# Editing a helical minibinder against CcmA

The binder covers a patchwork of helices and loops on CcmA, the cytochrome c biogenesis ATP-binding export protein. Arginines and histidines dot this surface, with glycines and hydrophobic side chains between them. All structures and binding effects here are predictions, obtained by evaluating modelled interfaces, and none has been measured.

Target sequence: MLEIRNVTCIRDERVLFERLNFTISDGELIQIEGQNGAGKTTLLRIIAGLGYADEGDIFWKNESIKQNREEFHSDLLFLGHHTGVKRELTAFENLAFYQSMHDNYNEAAIWDALARVGLAGREDVAAGQLSAGQQRRVALARLWLSNHKLWILDEPLTAIDKQGVKVLEKLFMDHAKQGGIVLLTTHQDLFIDSNELKKIRLGE

Starting binder, 81 residues: NRESLRELKKFLEEMMERVKNSALRVYLFEMIDEIEYMIEEGEDSEREIKEFVKFVEDMLDDFGADDLLKEIRKFLEEKLR

Computed backbone of the complex, before any changes:
Amino acid sequence: MLEIRNVTCIRDERVLFERLNFTISDGELIQIEGQNGAGKTTLLRIIAGLGYADEGDIFWKNESIKQNREEFHSDLLFLGHHTGVKRELTAFENLAFYQSMHDNYNEAAIWDALARVGLAGREDVAAGQLSAGQQRRVALARLWLSNHKLWILDEPLTAIDKQGVKVLEKLFMDHAKQGGIVLLTTHQDLFIDSNELKKIRLGE
Amino acid sequence: NRESLRELKKFLEEMMERVKNSALRVYLFEMIDEIEYMIEEGEDSEREIKEFVKFVEDMLDDFGADDLLKEIRKFLEEKLR
Repeated sequence: MLEIRNVTCIRDERVLFERLNFTISDGELIQIEGQNGAGKTTLLRIIAGLGYADEGDIFWKNESIKQNREEFHSDLLFLGHHTGVKRELTAFENLAFYQSMHDNYNEAAIWDALARVGLAGREDVAAGQLSAGQQRRVALARLWLSNHKLWILDEPLTAIDKQGVKVLEKLFMDHAKQGGIVLLTTHQDLFIDSNELKKIRLGE
Repeated sequence: NRESLRELKKFLEEMMERVKNSALRVYLFEMIDEIEYMIEEGEDSEREIKEFVKFVEDMLDDFGADDLLKEIRKFLEEKLR
């Protein structure tokens, strides 16, 4: 269970949001909505423990994330606006680097994840030689490698075609069905024919 | 300015390579990614950089990384004026 309690954010003397309160339960898919500039990215960063809130706290499993950063991090996958892809490393090496930071290296899993995002045959190409969309797919491959319960995803569908969106929808749904949490922003319409996606709107 | 952000990025990259605590390494990795975002969006004012550095200092303090805290404070005094 993730709890946002009395969170206020002020940037450049503007109140982006004030006294936000909501709870996200296991198995929920949540979209943060709002106009550009309403603070969606900033809110995701605060919830992920990567940004500063002027008031309030974030609680994970009933503990403030400030008091238990290591446990929170072990449960969290954050996919930010940028891919975090190192241009001098190959697609495979990027994922191996990320896995080694989490003490979770599995070569076969890396090959499978790259195939699932459409990079089979390009695993040994330096990331700087890949297109922007291909670099994004390297970052998205992390989702298939994840044992993290909480996924916080900032615009994960940027530059993804319609078929790729359907693949990710299934992945998000499968994660939620296993008791995981998906919290995301997107400009794309997700789960149009379903009520599985709950929405929280900023800027009202 | 962007030059200060690039120096900060390099500083954090070098710090991350020396850190053994896996959770701290991942936080540093995400902070480096945030700097790249700030550069691309033009969020490079002295105020924004100082707020970011303060956040990194608070994180290092939570991990008890006193030597690294001294390093980043020296960086702030020398590079960010």

The binder's second helix runs from the target's Glu70 and His102, past Leu50 and Arg45, to His82. Its third helix reaches the target's Asp12, the Gly49–Gly51 loop and Arg69. Each mutant is built on the current lead, initially the starting design, and compared with it.

## The Glu70 edge and the His82 loop

F63Y leaves predicted binding about the same. The binder's Phe63, in helix 3, rests against the target's Arg69 and Glu70, and tyrosine keeps only the Glu70 contact. Elsewhere, the binder's Arg47 gains a hydrogen bond to the target's Tyr52. The extra hydroxyl seems to be tolerated without finding a useful partner, and the edit is not kept.

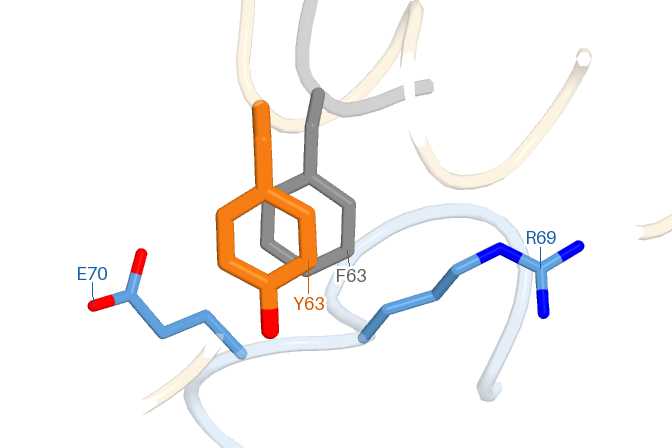
F63Y beside the target's Arg69 and Glu70, with the old side chain in gray, the new one in orange and target residues in blue. Each close-up shows one of several predicted models, with close polar atoms joined by dashes; the text follows the consensus of the predictions, so the two can differ.

With A23K, predicted binding is essentially unchanged. The binder's Ala23, early in helix 2, touches the target's Glu70, and lysine adds a salt bridge to it. Meanwhile, the hydrogen bond to the target's His82 passes from the binder's Glu40 to Glu36. A new charge pair may earn little when it has to compete with water and restrain a flexible side chain. Ala23 stays.

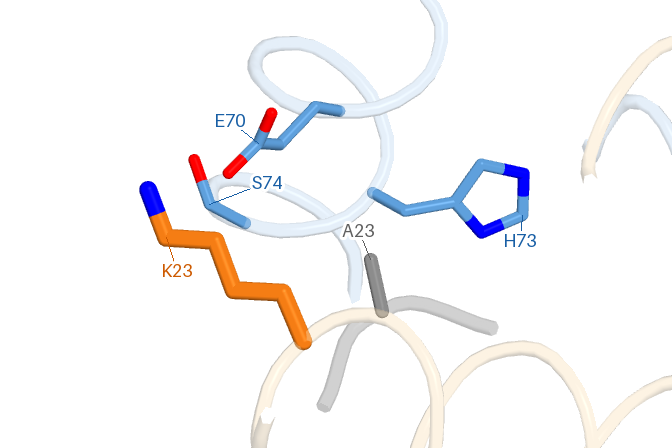
A23K with the target's Glu70, His73 and Ser74.

E36Q+E40D makes no appreciable difference to predicted binding. Both binder positions lie late in helix 2, against the target's His82. Gln36 preserves that contact without a charge, and the shorter Asp40 still forms the hydrogen bond. Similar chemistry gives a similar interface, and the starting design remains the current lead.

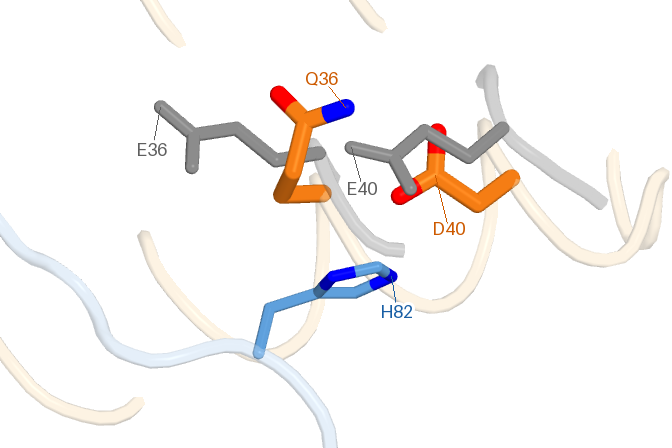
E36Q+E40D around the target's His82.

E40V+F63H is predicted to diminish binding. The mutant cannot be placed reliably on the target, so its contacts are unknown. Valine cannot make the side-chain hydrogen bond that the binder's Glu40 forms with the target's His82, and histidine is more polar than the phenylalanine it replaces beside the target's Arg69 and Glu70. Either change could be responsible, and both are dropped.

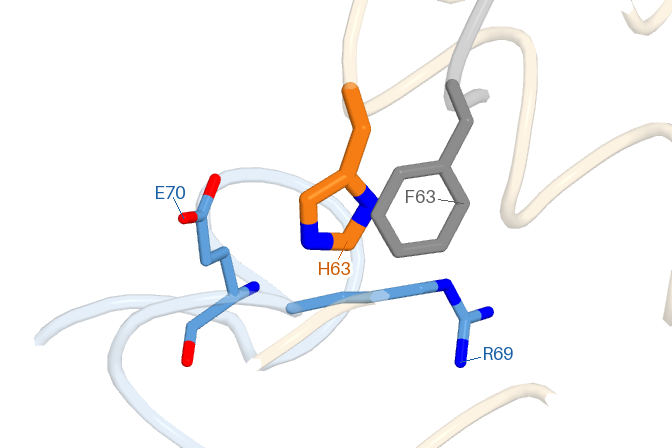
The F63H edit with the target's Arg69 and Glu70.

## Along the Gly49–Tyr52 loop

For F55A, predicted binding is much stronger. The binder's Phe55, in helix 3, lies across the target's Gly49, Leu50 and Gly51, whereas alanine touches only Gly51. Its neighbours now reach the same loop: the binder's Met59 meets Gly49, and Glu51 meets Tyr52. The binder's Asp33 also gains a hydrogen bond to the target's His82, and an unfavorable approach between the binder's Glu48 and the target's Asp12 disappears.

A glycine-rich loop presents mostly backbone, so the bulky ring may have been holding the helix away from it. F55A becomes the current lead. Contacts rearrange somewhat in this model, which is the reference from here.

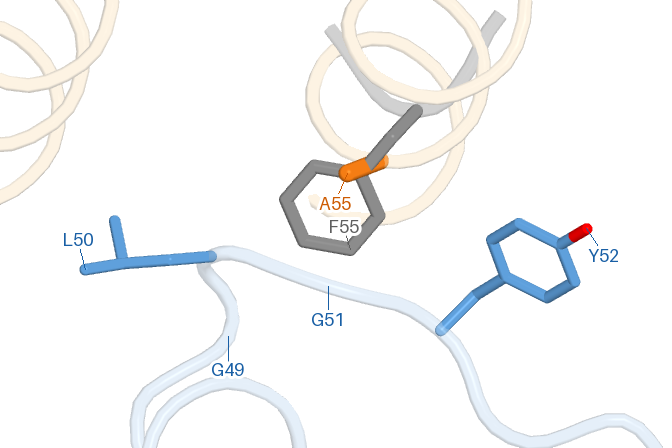
F55A against the target's Gly49, Leu50, Gly51 and Tyr52.

E30M+A55R is predicted to diminish binding sharply. The binder's Glu30, midway along helix 2, touches the target's Leu50 and Phe78 and forms a salt bridge with Arg142. Methionine gives up that bridge and lies against Leu50, His73 and Leu76. Arg55 spreads over the target's Leu50, Gly51 and Tyr52 and hydrogen-bonds to the Leu50 backbone. Losing a charge partner and restoring bulk at position 55 are both plausible costs, but this mutant cannot separate them. Neither edit is kept.

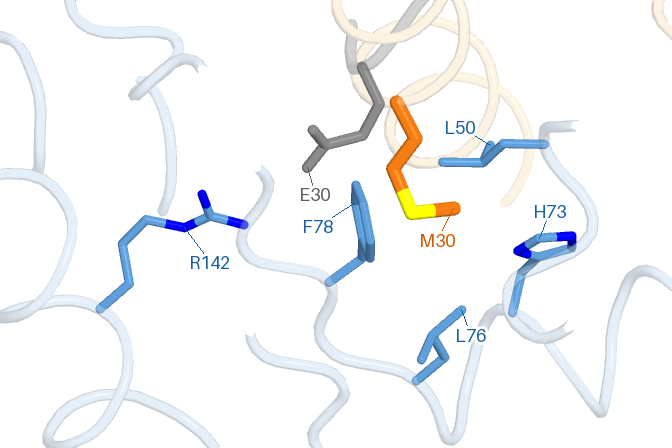
The E30M edit among the target's Leu50, His73, Leu76, Phe78 and Arg142.

Predicted binding is weaker with K54Q. The binder's Lys54, in helix 3, leans on the target's Tyr52, while glutamine makes no lasting contact with the target. Lysine's long aliphatic stem can lie along an aromatic ring, and the shorter amide probably covers it less well. Lys54 stays.

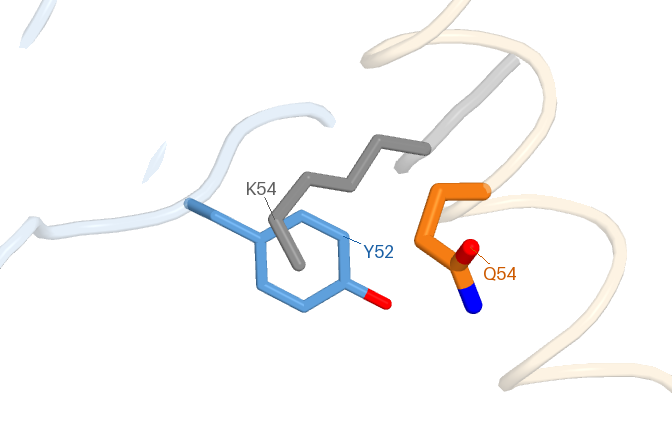
K54Q beside the target's Tyr52.

## The approach to helix 2

N21M+A23Y gives weaker predicted binding. The binder's Asn21, in the loop before helix 2, hydrogen-bonds to the target's Glu70, which methionine only grazes. Tyr23 extends over the target's Arg69, Glu70 and His73, where alanine touched just His73. The binder shifts, and its Glu30 loses the salt bridge to the target's Arg142. Extra contact at this edge seems not to repay what is disturbed elsewhere, so the pair is dropped.

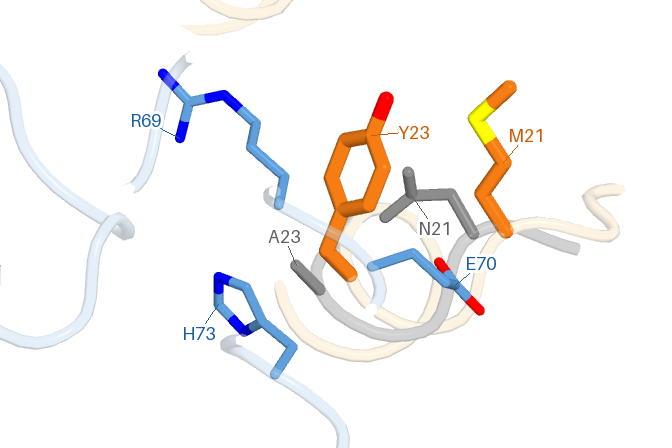
N21M+A23Y with the target's Arg69, Glu70 and His73, the old binder overlaid on the new pose.

With M16W+A23Q, predicted binding is far weaker. The binder's Met16, in helix 1, touches the target's Phe97, and tryptophan reaches Lys86 as well. Position 23 moves from the target's His73 to Met101 as the binder shifts again. The binder's hydrogen bonds from Asn21 to the target's Glu70 and from Tyr27 to the Gly49 backbone are lost. The larger side chains may not fit the previous arrangement, though neither can be singled out. The current lead is unchanged.

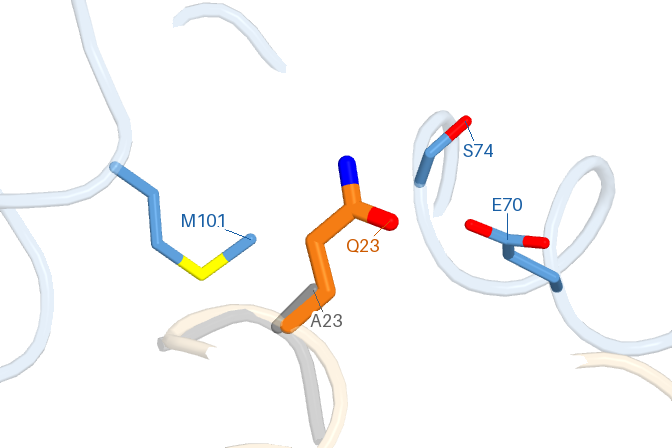
The A23Q edit with the target's Glu70, Ser74 and Met101, the old binder overlaid on the new pose.

## Around Tyr52 and Leu50

K54W has little effect on predicted binding. Like lysine, tryptophan at this binder position rests on the target's Tyr52, although the salt bridge between the binder's Arg47 and the target's Asp12 is lost. Together with K54Q, this suggests that covering Tyr52 matters more than carrying a positive charge. The edit is not carried forward.

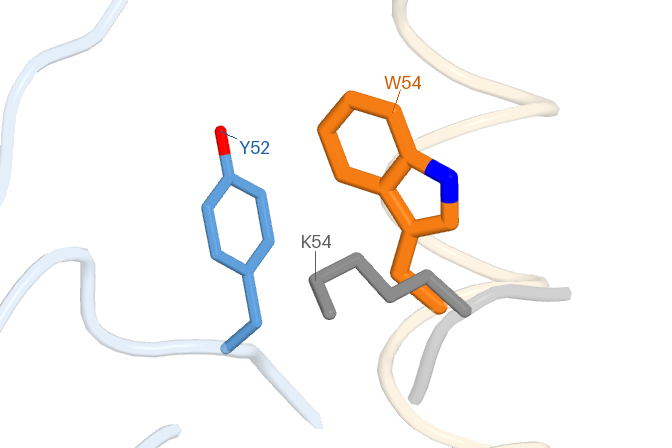
K54W against the target's Tyr52.

V26Y+Y27F is predicted to diminish binding. In helix 2, the binder's Val26 touches the target's His102. Tyrosine keeps this contact, adds Tyr98 and hydrogen-bonds to the Phe78 backbone. Phe27 stays on the target's Leu50 but lacks the hydroxyl that bonded to the Gly49 backbone. One hydrogen bond is traded for another, so the contacts do not clearly explain the decline. The pair is set aside.

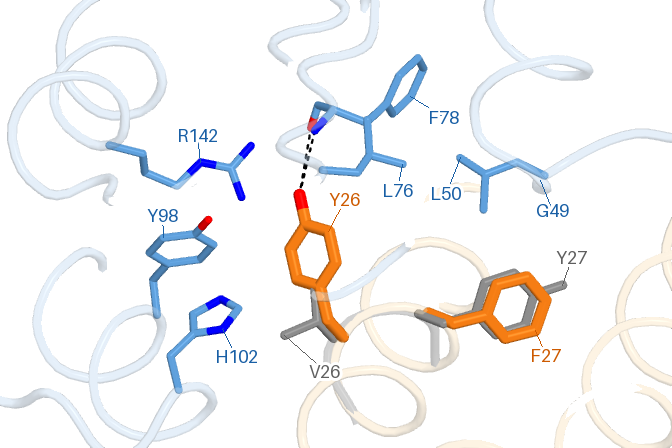
V26Y+Y27F with the target's Gly49, Leu50, Leu76, Phe78, Tyr98, His102 and Arg142.

## The His82 loop and Arg45

E40D, this time alone, makes predicted binding weaker. Glutamate and aspartate at this binder position both hydrogen-bond to the target's His82, and the contacts offer no explanation. The same edit was tolerated alongside E36Q in the starting design, so its effect may depend on its surroundings. Glu40 stays.

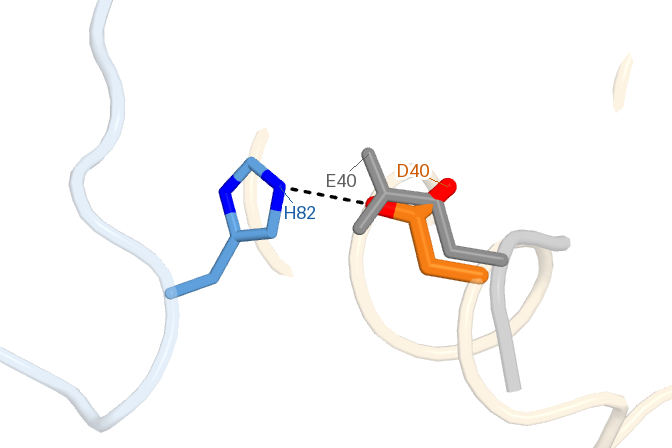
E40D beside the target's His82.

Predicted binding is also weaker for D33E+E36Y. The binder's Asp33, in helix 2, sits against the target's His82 and Gly84. The longer glutamate still hydrogen-bonds to His82 but no longer nestles against it. Tyr36 touches His82 and forfeits the salt bridge that Glu36 made with the target's Lys86. The binder's Glu40 also loses its bond to His82. Two larger residues may crowd this loop, and neither is kept.

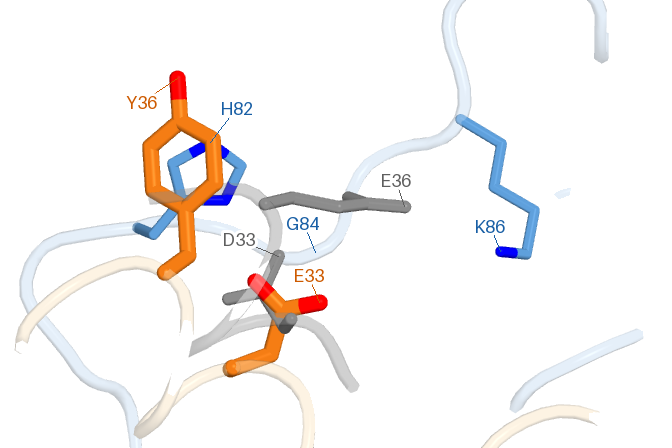
D33E+E36Y with the target's His82, Gly84 and Lys86.

E34S is predicted to diminish binding. The binder's Glu34, in helix 2, lies along the target's Arg45 and forms a salt bridge with it. Serine, short and neutral, only brushes Arg45 and Leu50. The loss could reflect reach, charge or both, and Glu34 stays.

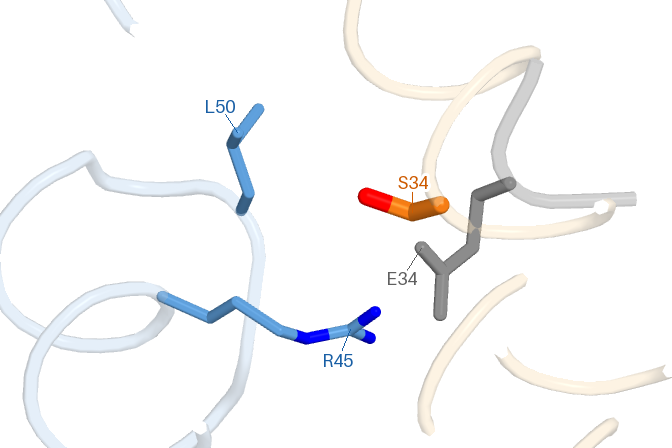
E34S near the target's Arg45 and Leu50.

## The surface between Arg11, Arg45 and Tyr52

Y27F+E51W is predicted to boost binding. The binder's Phe27 again keeps the target's Leu50 and gives up the hydrogen bond to Gly49. In helix 3, Glu51 touched only the target's Tyr52. Tryptophan settles among the target's Arg11, Thr42, Arg45, Ile46, Gly51 and Tyr52, and hydrogen-bonds to the Tyr52 backbone. New salt bridges join the binder's Glu43 to the target's Arg45, and the binder's Glu48 to Arg11.

An indole suits such a site, offering a broad face to hydrophobic groups and arginine stems, plus an NH for a backbone carbonyl. The contacts point toward Trp51, but neither edit is tested alone, so the credit belongs to the pair. Both enter the current lead.

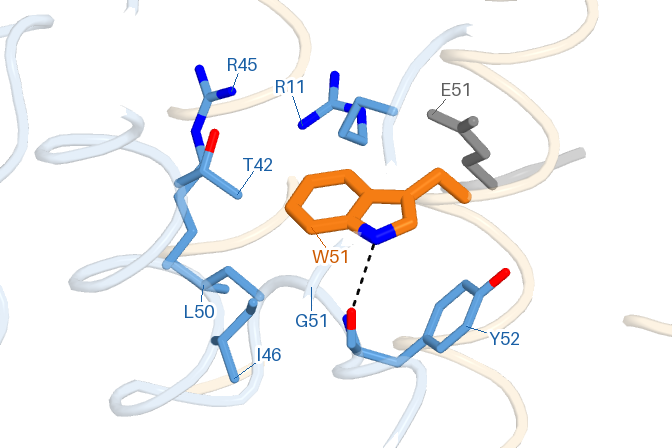
The E51W edit among the target's Arg11, Thr42, Arg45, Ile46, Leu50, Gly51 and Tyr52.

With E34M, predicted binding is much weaker. Methionine at this binder position touches the target's Arg45, Leu50 and Phe78, but cannot form glutamate's salt bridge with Arg45. The binder's Asp33 also loses its hydrogen bond to the target's His82. Since both a short and a long neutral residue fare worse, the negative charge appears to be what matters. Glu34 is retained.

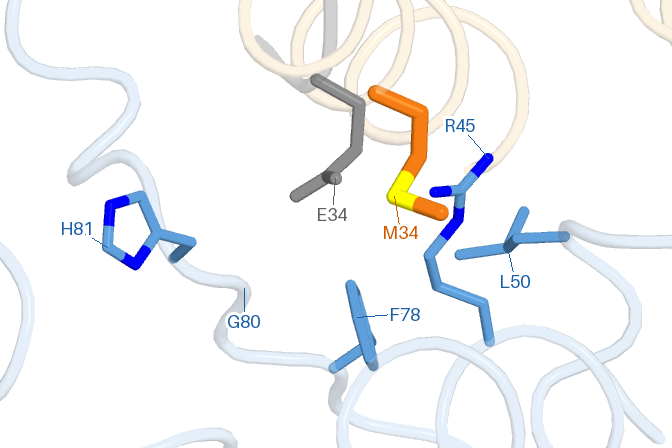
E34M with the target's Arg45, Leu50, Phe78, Gly80 and His81.

## Met101, Asp103 and the Gly84 loop

R25E is predicted to diminish binding. The binder's Arg25, in helix 2, lies on the target's Met101, hydrogen-bonds to its backbone and forms a salt bridge with Asp103. Glutamate instead pairs with the target's Lys86 and touches Phe97. The binder shifts, pulling its Val26 off the target's His102 and its Phe27 off Leu50. Reversing the charge beside an aspartate probably removes an anchor that the new salt bridge cannot replace. Arg25 stays.

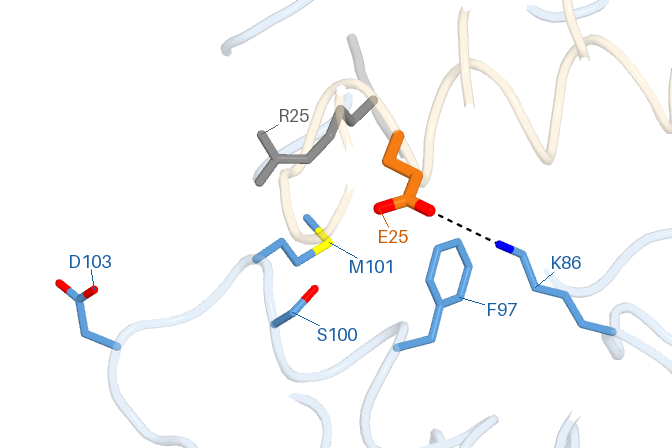
R25E with the target's Lys86, Phe97, Ser100, Met101 and Asp103.

For D33N, predicted binding is stronger. The binder's Asp33 hydrogen-bonds to the target's His82 and the Gly84 backbone, whereas asparagine makes only glancing contact with either. The binder's Phe52 now touches the target's Arg45, while Glu43 loses its bridge to that arginine. These contacts do not readily explain the gain. One possibility is that burying a carboxylate here costs more than its hydrogen bonds return, which would also fit the decline with D33E+E36Y. The edit joins the current lead.

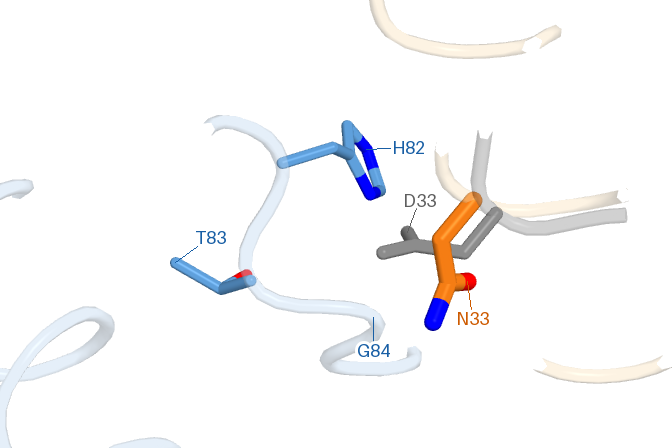
D33N beside the target's His82, Thr83 and Gly84.

## What the CcmA surface asks of a binder

The best design overall carries Y27F+D33N+E51W+F55A. Its predicted binding is much stronger than that of the starting design, and its interface is modelled with confidence.

Final binder: NRESLRELKKFLEEMMERVKNSALRVFLFEMINEIEYMIEEGEDSEREIKWFVKAVEDMLDDFGADDLLKEIRKFLEEKLR

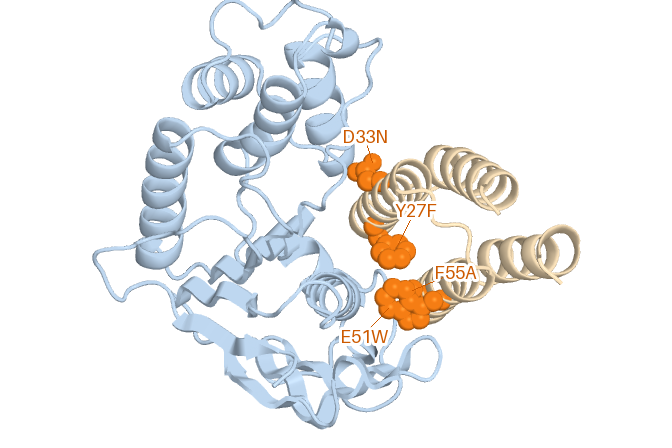
The whole final complex, with the target in pale blue, the binder in pale orange and side chains that differ from the start as orange spheres.

On helix 3, the predictions favor a small residue at binder position 55, where the target's Leu50 and Gly51 lie close. They favor tryptophan at 51, between the target's Arg11, Arg45 and Tyr52, at least in company with Phe27. Position 54 suits lysine or tryptophan, either of which can cover the target's Tyr52.

On helix 2, they favor glutamate at 34 for the target's Arg45 and arginine at 25 for Asp103. Beside the target's His82, they prefer neutral asparagine at 33 and glutamate at 40. The binder's Glu30 pairs with the target's Arg142, and its Val26 and Phe29 cover the patch around Met101, though none of these is tested alone.

The predictions argue against neutralizing position 34, reversing the charge at 25 or placing bulk at 55. They also caution against enlarging several side chains around the start of helix 2, which tends to displace the binder. On this surface, extra contacts do not by themselves mean stronger predicted binding.